Side-chain edits in a minibinder for a PTS EIIA domain

The target is a PTS EIIA type-1 domain-containing protein from Lactobacillaceae.

Target sequence: MMKLFQRKRTVTLAAPVNGMYVDLRKASETAITAGFAVEPMEGEIHAPIAGQITAVTAQTVTIAADFGCDYLVQIGDLTANLDDQVVNWQVAVGDAVSADVILANVSIDAIHAANQSALVTCGLIGKQAADFEISQTGLISQGNQLATLKIKA

Starting binder, 63 residues: MEKVKAKVKEYYASGTSYSKEFEVTLEEAEKYIEHLKKRKSVNFEVYIKPEGDYPYYKVIIEN

Here is the predicted structure of the unmutated complex.
Amino acid sequence: MMKLFQRKRTVTLAAPVNGMYVDLRKASETAITAGFAVEPMEGEIHAPIAGQITAVTAQTVTIAADFGCDYLVQIGDLTANLDDQVVNWQVAVGDAVSADVILANVSIDAIHAANQSALVTCGLIGKQAADFEISQTGLISQGNQLATLKIKA
Amino acid sequence: MEKVKAKVKEYYASGTSYSKEFEVTLEEAEKYIEHLKKRKSVNFEVYIKPEGDYPYYKVIIEN
């Protein structure tokens, strides 16, 4: 019998914004199954991974990436009902994005003045990762490779 | 580097406040404080509560 290995697919997620690392389990409620959050120091939010934008809501975008995997970028708590005065998406459904392109401008002060969370949460949705690892915590620079996921082919 | 808990409370002119907590080095907390000083119309308090015998201190910034 020929020896077959299941291919491991490695995906990295970049930090979407300068800020402070927050563990996903301490972040806003989310559909993300493997990911992280950042308490932003700046309102310019960048794509954590390359792909195609397949959904945009008031507070989220969905990026379809390699291996049939979808990734979510979520601004704050979805129950806050933030609007386009506060979350200004710079992308639309159908756009191809590279990692680190600008996705949104966010008015952090307006969110906090309303006693709402501005956490930027991102990660895998719709399936479970085979493995997940965070490379860095604390003060995070936008674009740093912050999370590594393993995906079953 | 040793991590400590830093609590940050932001106060807005409306009377609203917003609180958050981080596990960071003192250097990282200081960088965050410098960032907060640049935000207009925001007053904030930062409490550093290290474990063990390390110094505990409070910073108040009024803008």

Nothing here is measured: all structures and effects on binding are computed predictions.

1. Problem: Binder Ser41, in a loop, has no lasting target contact. Could you tell me whether Ser41Asn improves predicted affinity? Solution: Yes, predicted affinity improves, and this variant becomes the current lead. Asn41 also makes no lasting contact. Binder Tyr12 now packs against target Asp109, but the contacts do not show why.

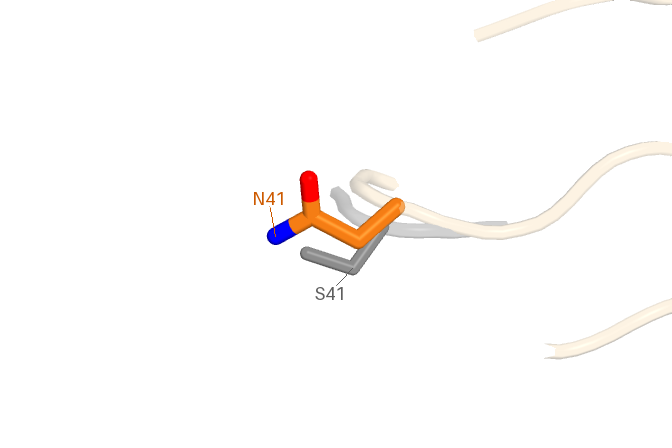
Ser41Asn, with the old side chain gray and the new orange; target residues, blue in the close-ups, are too distant to appear here. Throughout, dashed lines are the polar contacts of just the one model drawn; only those that persist from model to model count as bonds in the text.

2. Problem: Tyr32, on the binder's helix, packs against target Met20 and Met41. Does Tyr32Thr reduce predicted affinity? Solution: Yes, it seems to fall sharply, and no reliable bound arrangement emerges. Threonine is probably too short to replace an aromatic ring against these methionines.

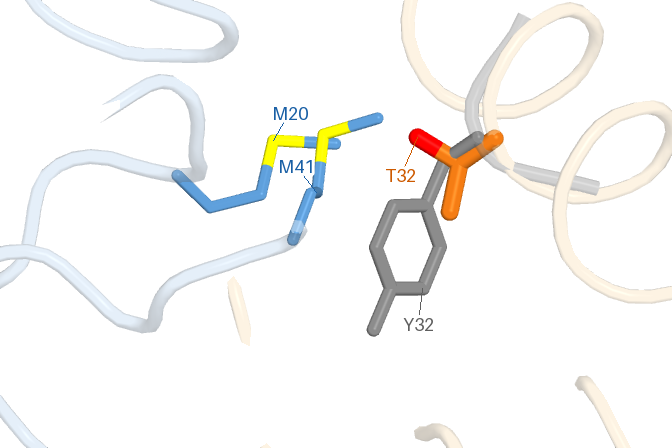
Tyr32Thr, overlaid on the earlier pose, with target Met20 and Met41.

3. Problem: Tyr12, on the binder's first strand, rests against target Asp109, His112 and Ala113. Is Tyr12Ser deleterious to modelled binding? Solution: Yes, it is predicted to be deleterious. Ser12 only grazes Ala113, which suggests that the ring's broad surface matters and a hydroxyl alone cannot replace it.

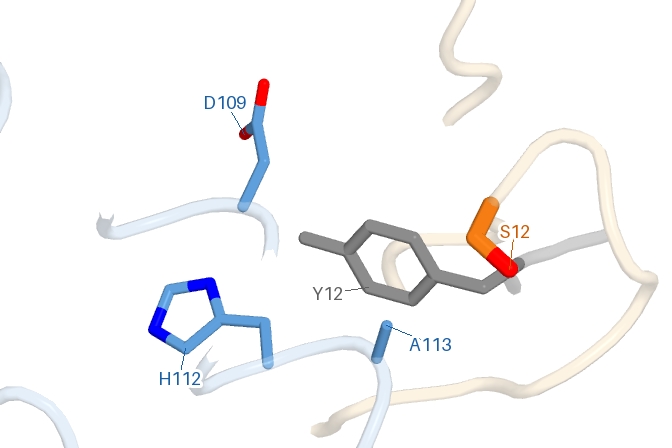
Tyr12Ser with target Asp109, His112 and Ala113.

4. Problem: His35, on the binder's helix, packs against target Met41 and hydrogen-bonds to its backbone. Is the His35Ser variant predicted to be the better binder? Solution: No, it is predicted to be worse. Ser35 scarcely reaches Met41, so lost packing and hydrogen bonding are likely causes. Binder Tyr12 gains a hydrogen bond to target His112, but packing on target Ser117 and Gly138 is lost.

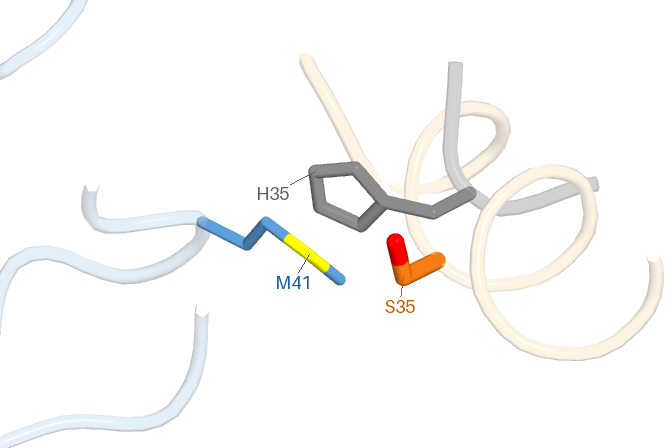
His35Ser with target Met41.

5. Problem: Binder Tyr12 lies against target Asp109, His112 and Ala113, and second-strand Phe22 against target Met20 and Glu39. How does modelled binding shift, if at all, with Tyr12Arg plus Phe22Leu? Solution: It shifts far downward, leaving the binder's placement uncertain. Both edits remove an aromatic ring, and this variant cannot separate their effects.

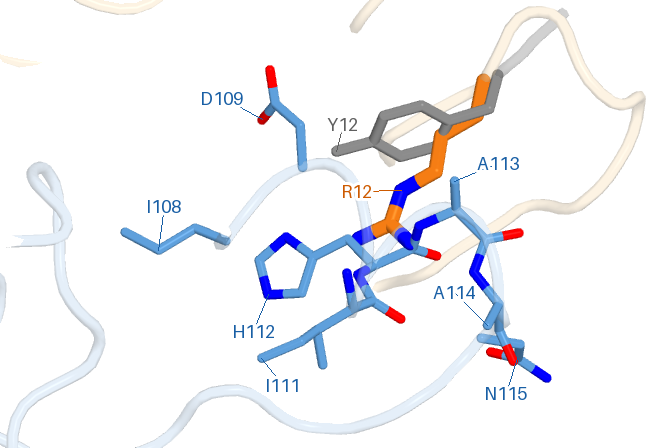
Tyr12Arg, overlaid on the earlier pose, with target residues including Asp109, His112 and Ala113.

6. Problem: Ser14, in a binder loop, just brushes target Ala113. Can you tell me whether Ser14Trp improves predicted affinity? Solution: No, predicted affinity drops steeply, with no dependable docking. The large indole may crowd the target around Ala113 or distort the loop.

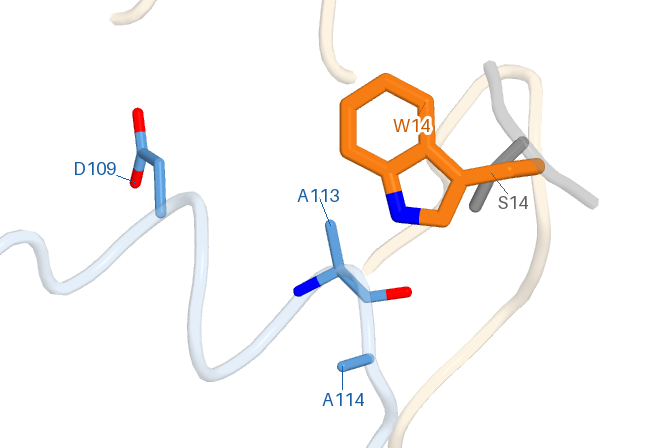
Ser14Trp, overlaid on the earlier pose, with target Asp109, Ala113 and Ala114.

7. Problem: Lys20, on the binder's second strand, packs against target Glu39 and forms a salt bridge with it. Binder helix residue Glu28 packs on target Gly138 and Leu139, hydrogen-bonding to the latter's backbone. Do Lys20Gly and Glu28Gln together reduce predicted affinity? Solution: Yes, it seems to decrease greatly, and the modelled complex is unreliable. Glycine may loosen the strand, or glutamine may accept the backbone hydrogen bond less well; neither edit is isolated.

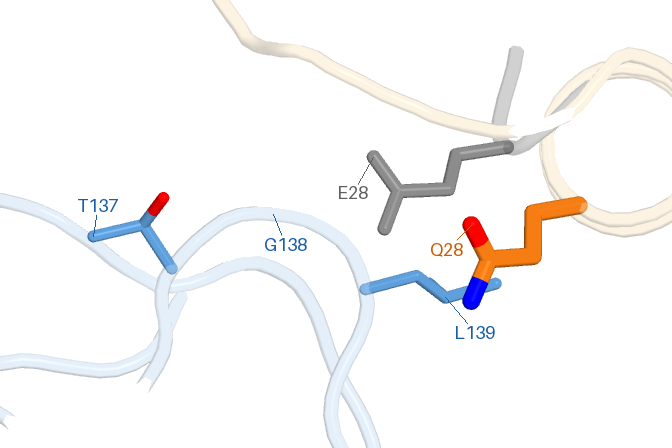
Glu28Gln with target Thr137, Gly138 and Leu139.

8. Problem: Binder Phe22 packs against target Met20 and Glu39. Is Phe22Leu alone deleterious to modelled binding? Solution: Yes, severely so in the prediction, which finds no trustworthy pose. Being hydrophobic is apparently insufficient here, and the flat ring probably supplies the fit. This edit could account for variant 5 by itself, leaving the effect of Tyr12Arg unknown.

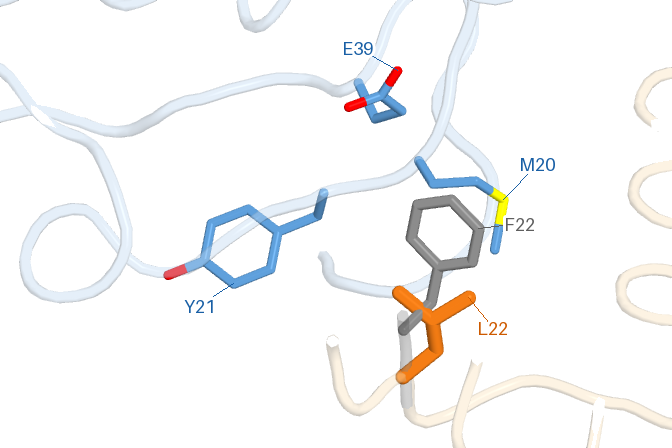
Phe22Leu with target Met20, Tyr21 and Glu39.

9. Problem: Arg39, in a binder loop, forms a salt bridge with target Asp109. Is the Arg39Asn variant predicted to bind better? Solution: No, it is predicted to bind worse. Asn39 holds no target contact, probably because it is short and uncharged. Binder Thr16 and Val24 also lose their packing on target Ala113 and Gly138, respectively.

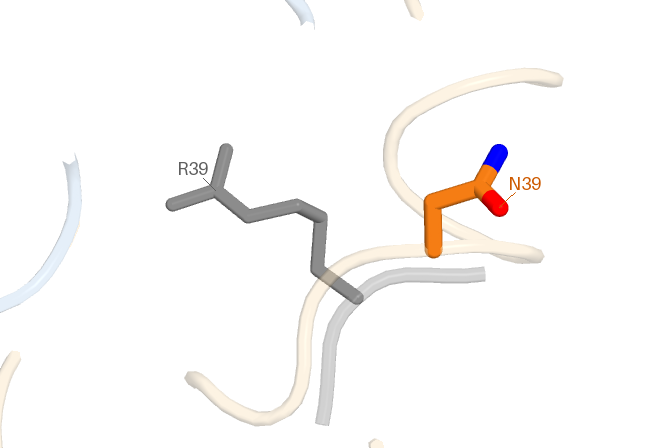
Arg39Asn, with the earlier binder overlaid on the new pose and no target residue near enough to show.

10. Problem: On the binder's helix, Lys31 packs against target Leu139, and Tyr32 against target Met20 and Met41. Which way, if either, does modelled binding shift with Lys31Phe plus Tyr32Thr? Solution: It shifts far downward, with no credible placement. Tyr32Thr does this alone, so we learn only that Phe31 does not rescue it.

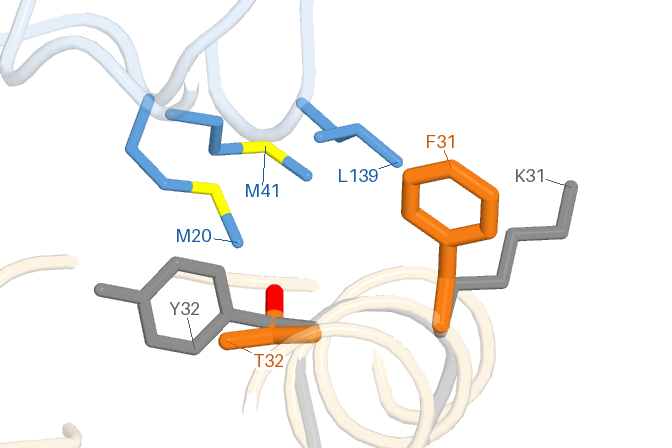
Lys31Phe and Tyr32Thr, overlaid on the earlier pose, with target Met20, Met41 and Leu139.

11. Problem: Glu23, on the binder's second strand, makes only glancing contact with target Gly138. Could you say whether Glu23Asp improves predicted affinity? Solution: No, predicted affinity is about steady, and the current lead stays. Asp23 forms a salt bridge with target Lys26, while binder Val24 loses its packing on Gly138. These changes may offset each other.

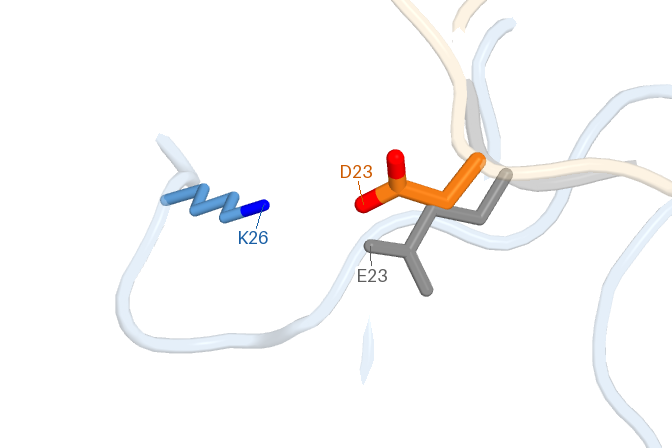
Glu23Asp with target Lys26.

12. Problem: Binder Arg39 pairs with the charge of target Asp109. Does Arg39His reduce predicted affinity? Solution: Yes, it seems to decrease. His39 keeps no steady hold on the target. Like asparagine, histidine is shorter than arginine and usually neutral, suggesting that this position needs reach and positive charge.

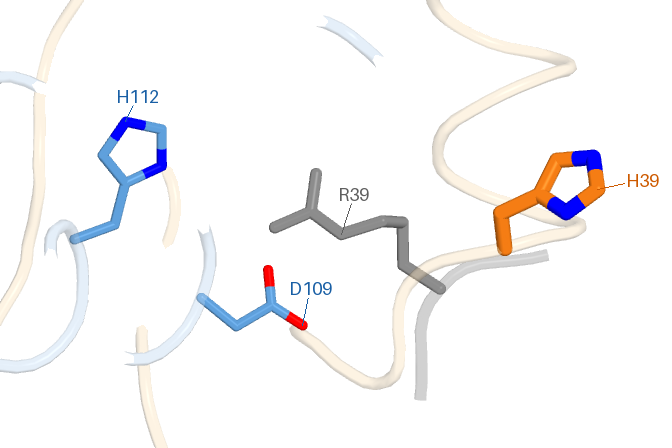
Arg39His with target Asp109 and His112.

13. Problem: The ring of binder Phe22 lies against target Met20 and Glu39. Is Phe22Lys deleterious to modelled binding? Solution: Yes, it is predicted to be highly deleterious, and no convincing complex forms. Although lysine could in principle pair with Glu39, it fares as leucine does, again pointing to a need for the ring.

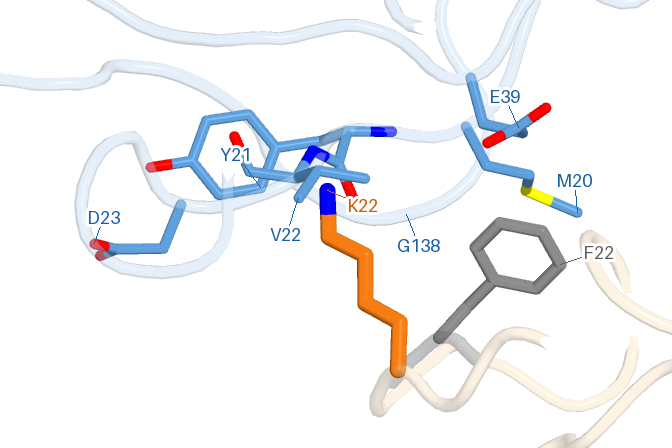
Phe22Lys, overlaid on the earlier pose, with target residues including Met20, Val22 and Glu39.

14. Problem: Binder Ser14 lightly touches target Ala113. Is the Ser14Asn variant predicted to be the better binder? Solution: Yes, it is predicted to be better and becomes the current lead, retaining Asn41. Asn14 hydrogen-bonds to the backbone of Ala113, though binder Val24 loses its packing on target Gly138. The amide probably reaches the backbone without tryptophan's bulk.

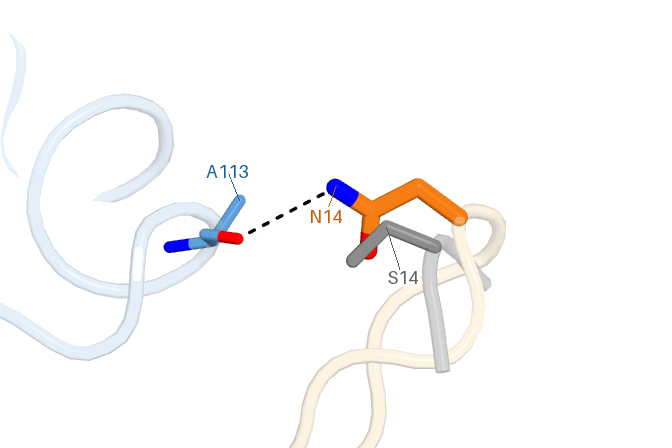
Ser14Asn with target Ala113.

15. Problem: Binder Lys20 packs and forms a salt bridge with target Glu39, while binder loop residue Glu62 has no lasting target contact. How does modelled binding shift, if at all, with Lys20Ala plus Glu62Lys? Solution: It shifts far upward, and both edits enter the current lead. Ala20 still packs on Glu39, and Lys62 makes no steady contact. The binder repositions: its Tyr12 trades target Asp109 and His112 for Asn115, and its Lys3 hydrogen-bonds to the backbone of target Thr137. Binder Glu10 loses its hydrogen bond to His112 and approaches the like-charged Glu39. Removing lysine may permit a better overall fit while alanine, unlike glycine, keeps the strand firm, but neither edit can be credited alone.

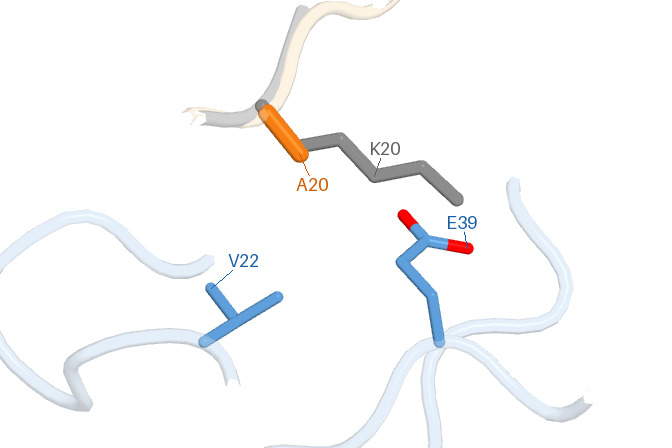
Lys20Ala with target Val22 and Glu39, the earlier binder overlaid on the new pose.

16. Problem: Pro50, in a binder loop, has no steady target contact. Can you tell me whether Pro50Gly improves predicted affinity? Solution: No, predicted affinity drops. Gly50 makes no steady contact either, yet the pose moves: binder Tyr12 leaves target Asn115 and Gln116 for Asp109 and His112, and binder Glu10 regains its bond to His112. Proline's rigidity may indirectly support the current lead's arrangement.

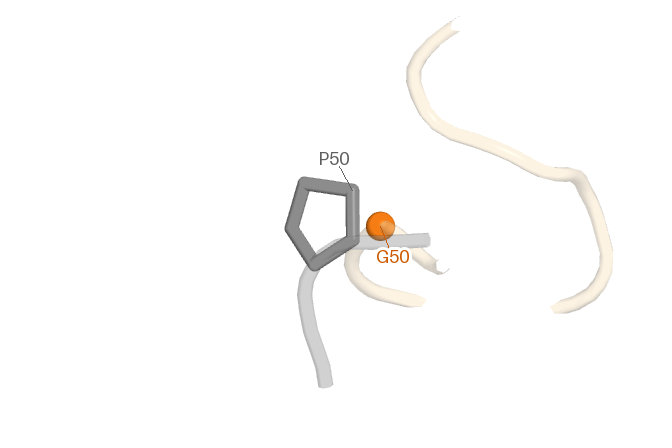
Pro50Gly, with the earlier binder overlaid on the new pose and no target residue in range.

17. Problem: Binder Ala20 packs against target Glu39. Does Ala20Leu reduce predicted affinity? Solution: No, it seems about steady, and the current lead keeps alanine. Leu20 packs on target Val22, Glu39 and Leu119. Binder Tyr18 gives up Glu39 to hydrogen-bond with target Ser28, while binder Tyr32 gains a hydrogen bond to Glu39. The added packing may balance the rearrangement, so smallness alone does not seem essential here.

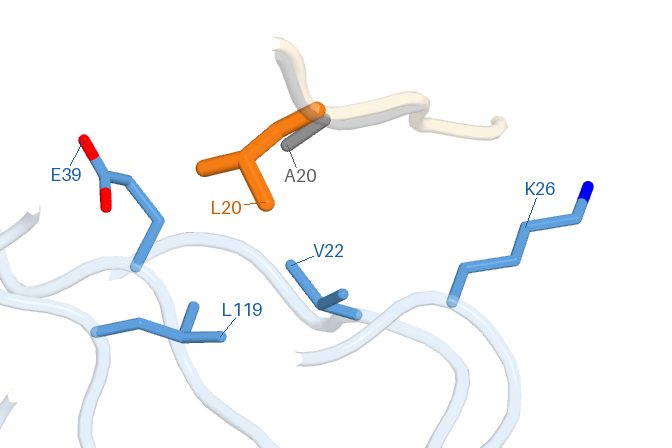
Ala20Leu with target Val22, Lys26, Glu39 and Leu119.

The best design overall is variant 15, carrying Ser14Asn, Lys20Ala, Ser41Asn and Glu62Lys. It is predicted to bind far better than the start, with a confidently modelled interface.

Final binder: MEKVKAKVKEYYANGTSYSAEFEVTLEEAEKYIEHLKKRKNVNFEVYIKPEGDYPYYKVIIKN

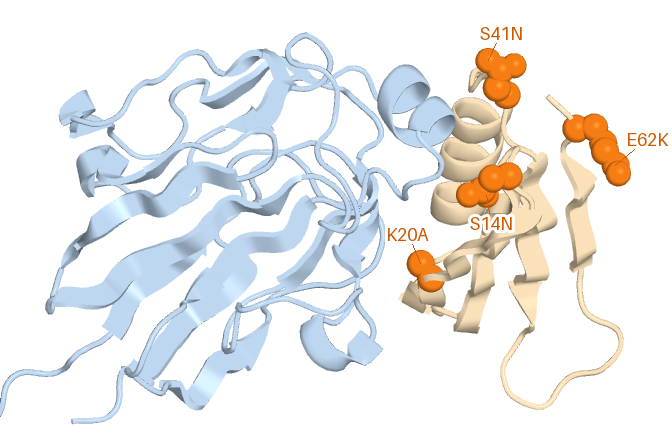
The final complex, with the target pale blue, the binder pale orange and the side chains that differ from the start as orange spheres.

For this target, the predictions favor aromatic rings at binder positions 22 and 32: phenylalanine against target Met20, Val22 and Glu39, and tyrosine against target Met20 and Met41. They also favor binder His35 for packing and backbone hydrogen bonding at Met41, and the long, positive binder Arg39 opposite target Asp109. Binder position 12 prefers tyrosine to serine, and position 14 suits a modest polar amide; both finally lie against target Asn115.

At binder position 20, alanine and leucine fare similarly, and the salt bridge to target Glu39 appears dispensable, at least alongside binder Lys62. Away from direct contact, the predictions favor Asn41 and Pro50 in the binder. They argue against replacing the key rings with small or flexible side chains, shortening and neutralizing Arg39, and putting tryptophan at 14 or glycine at 50.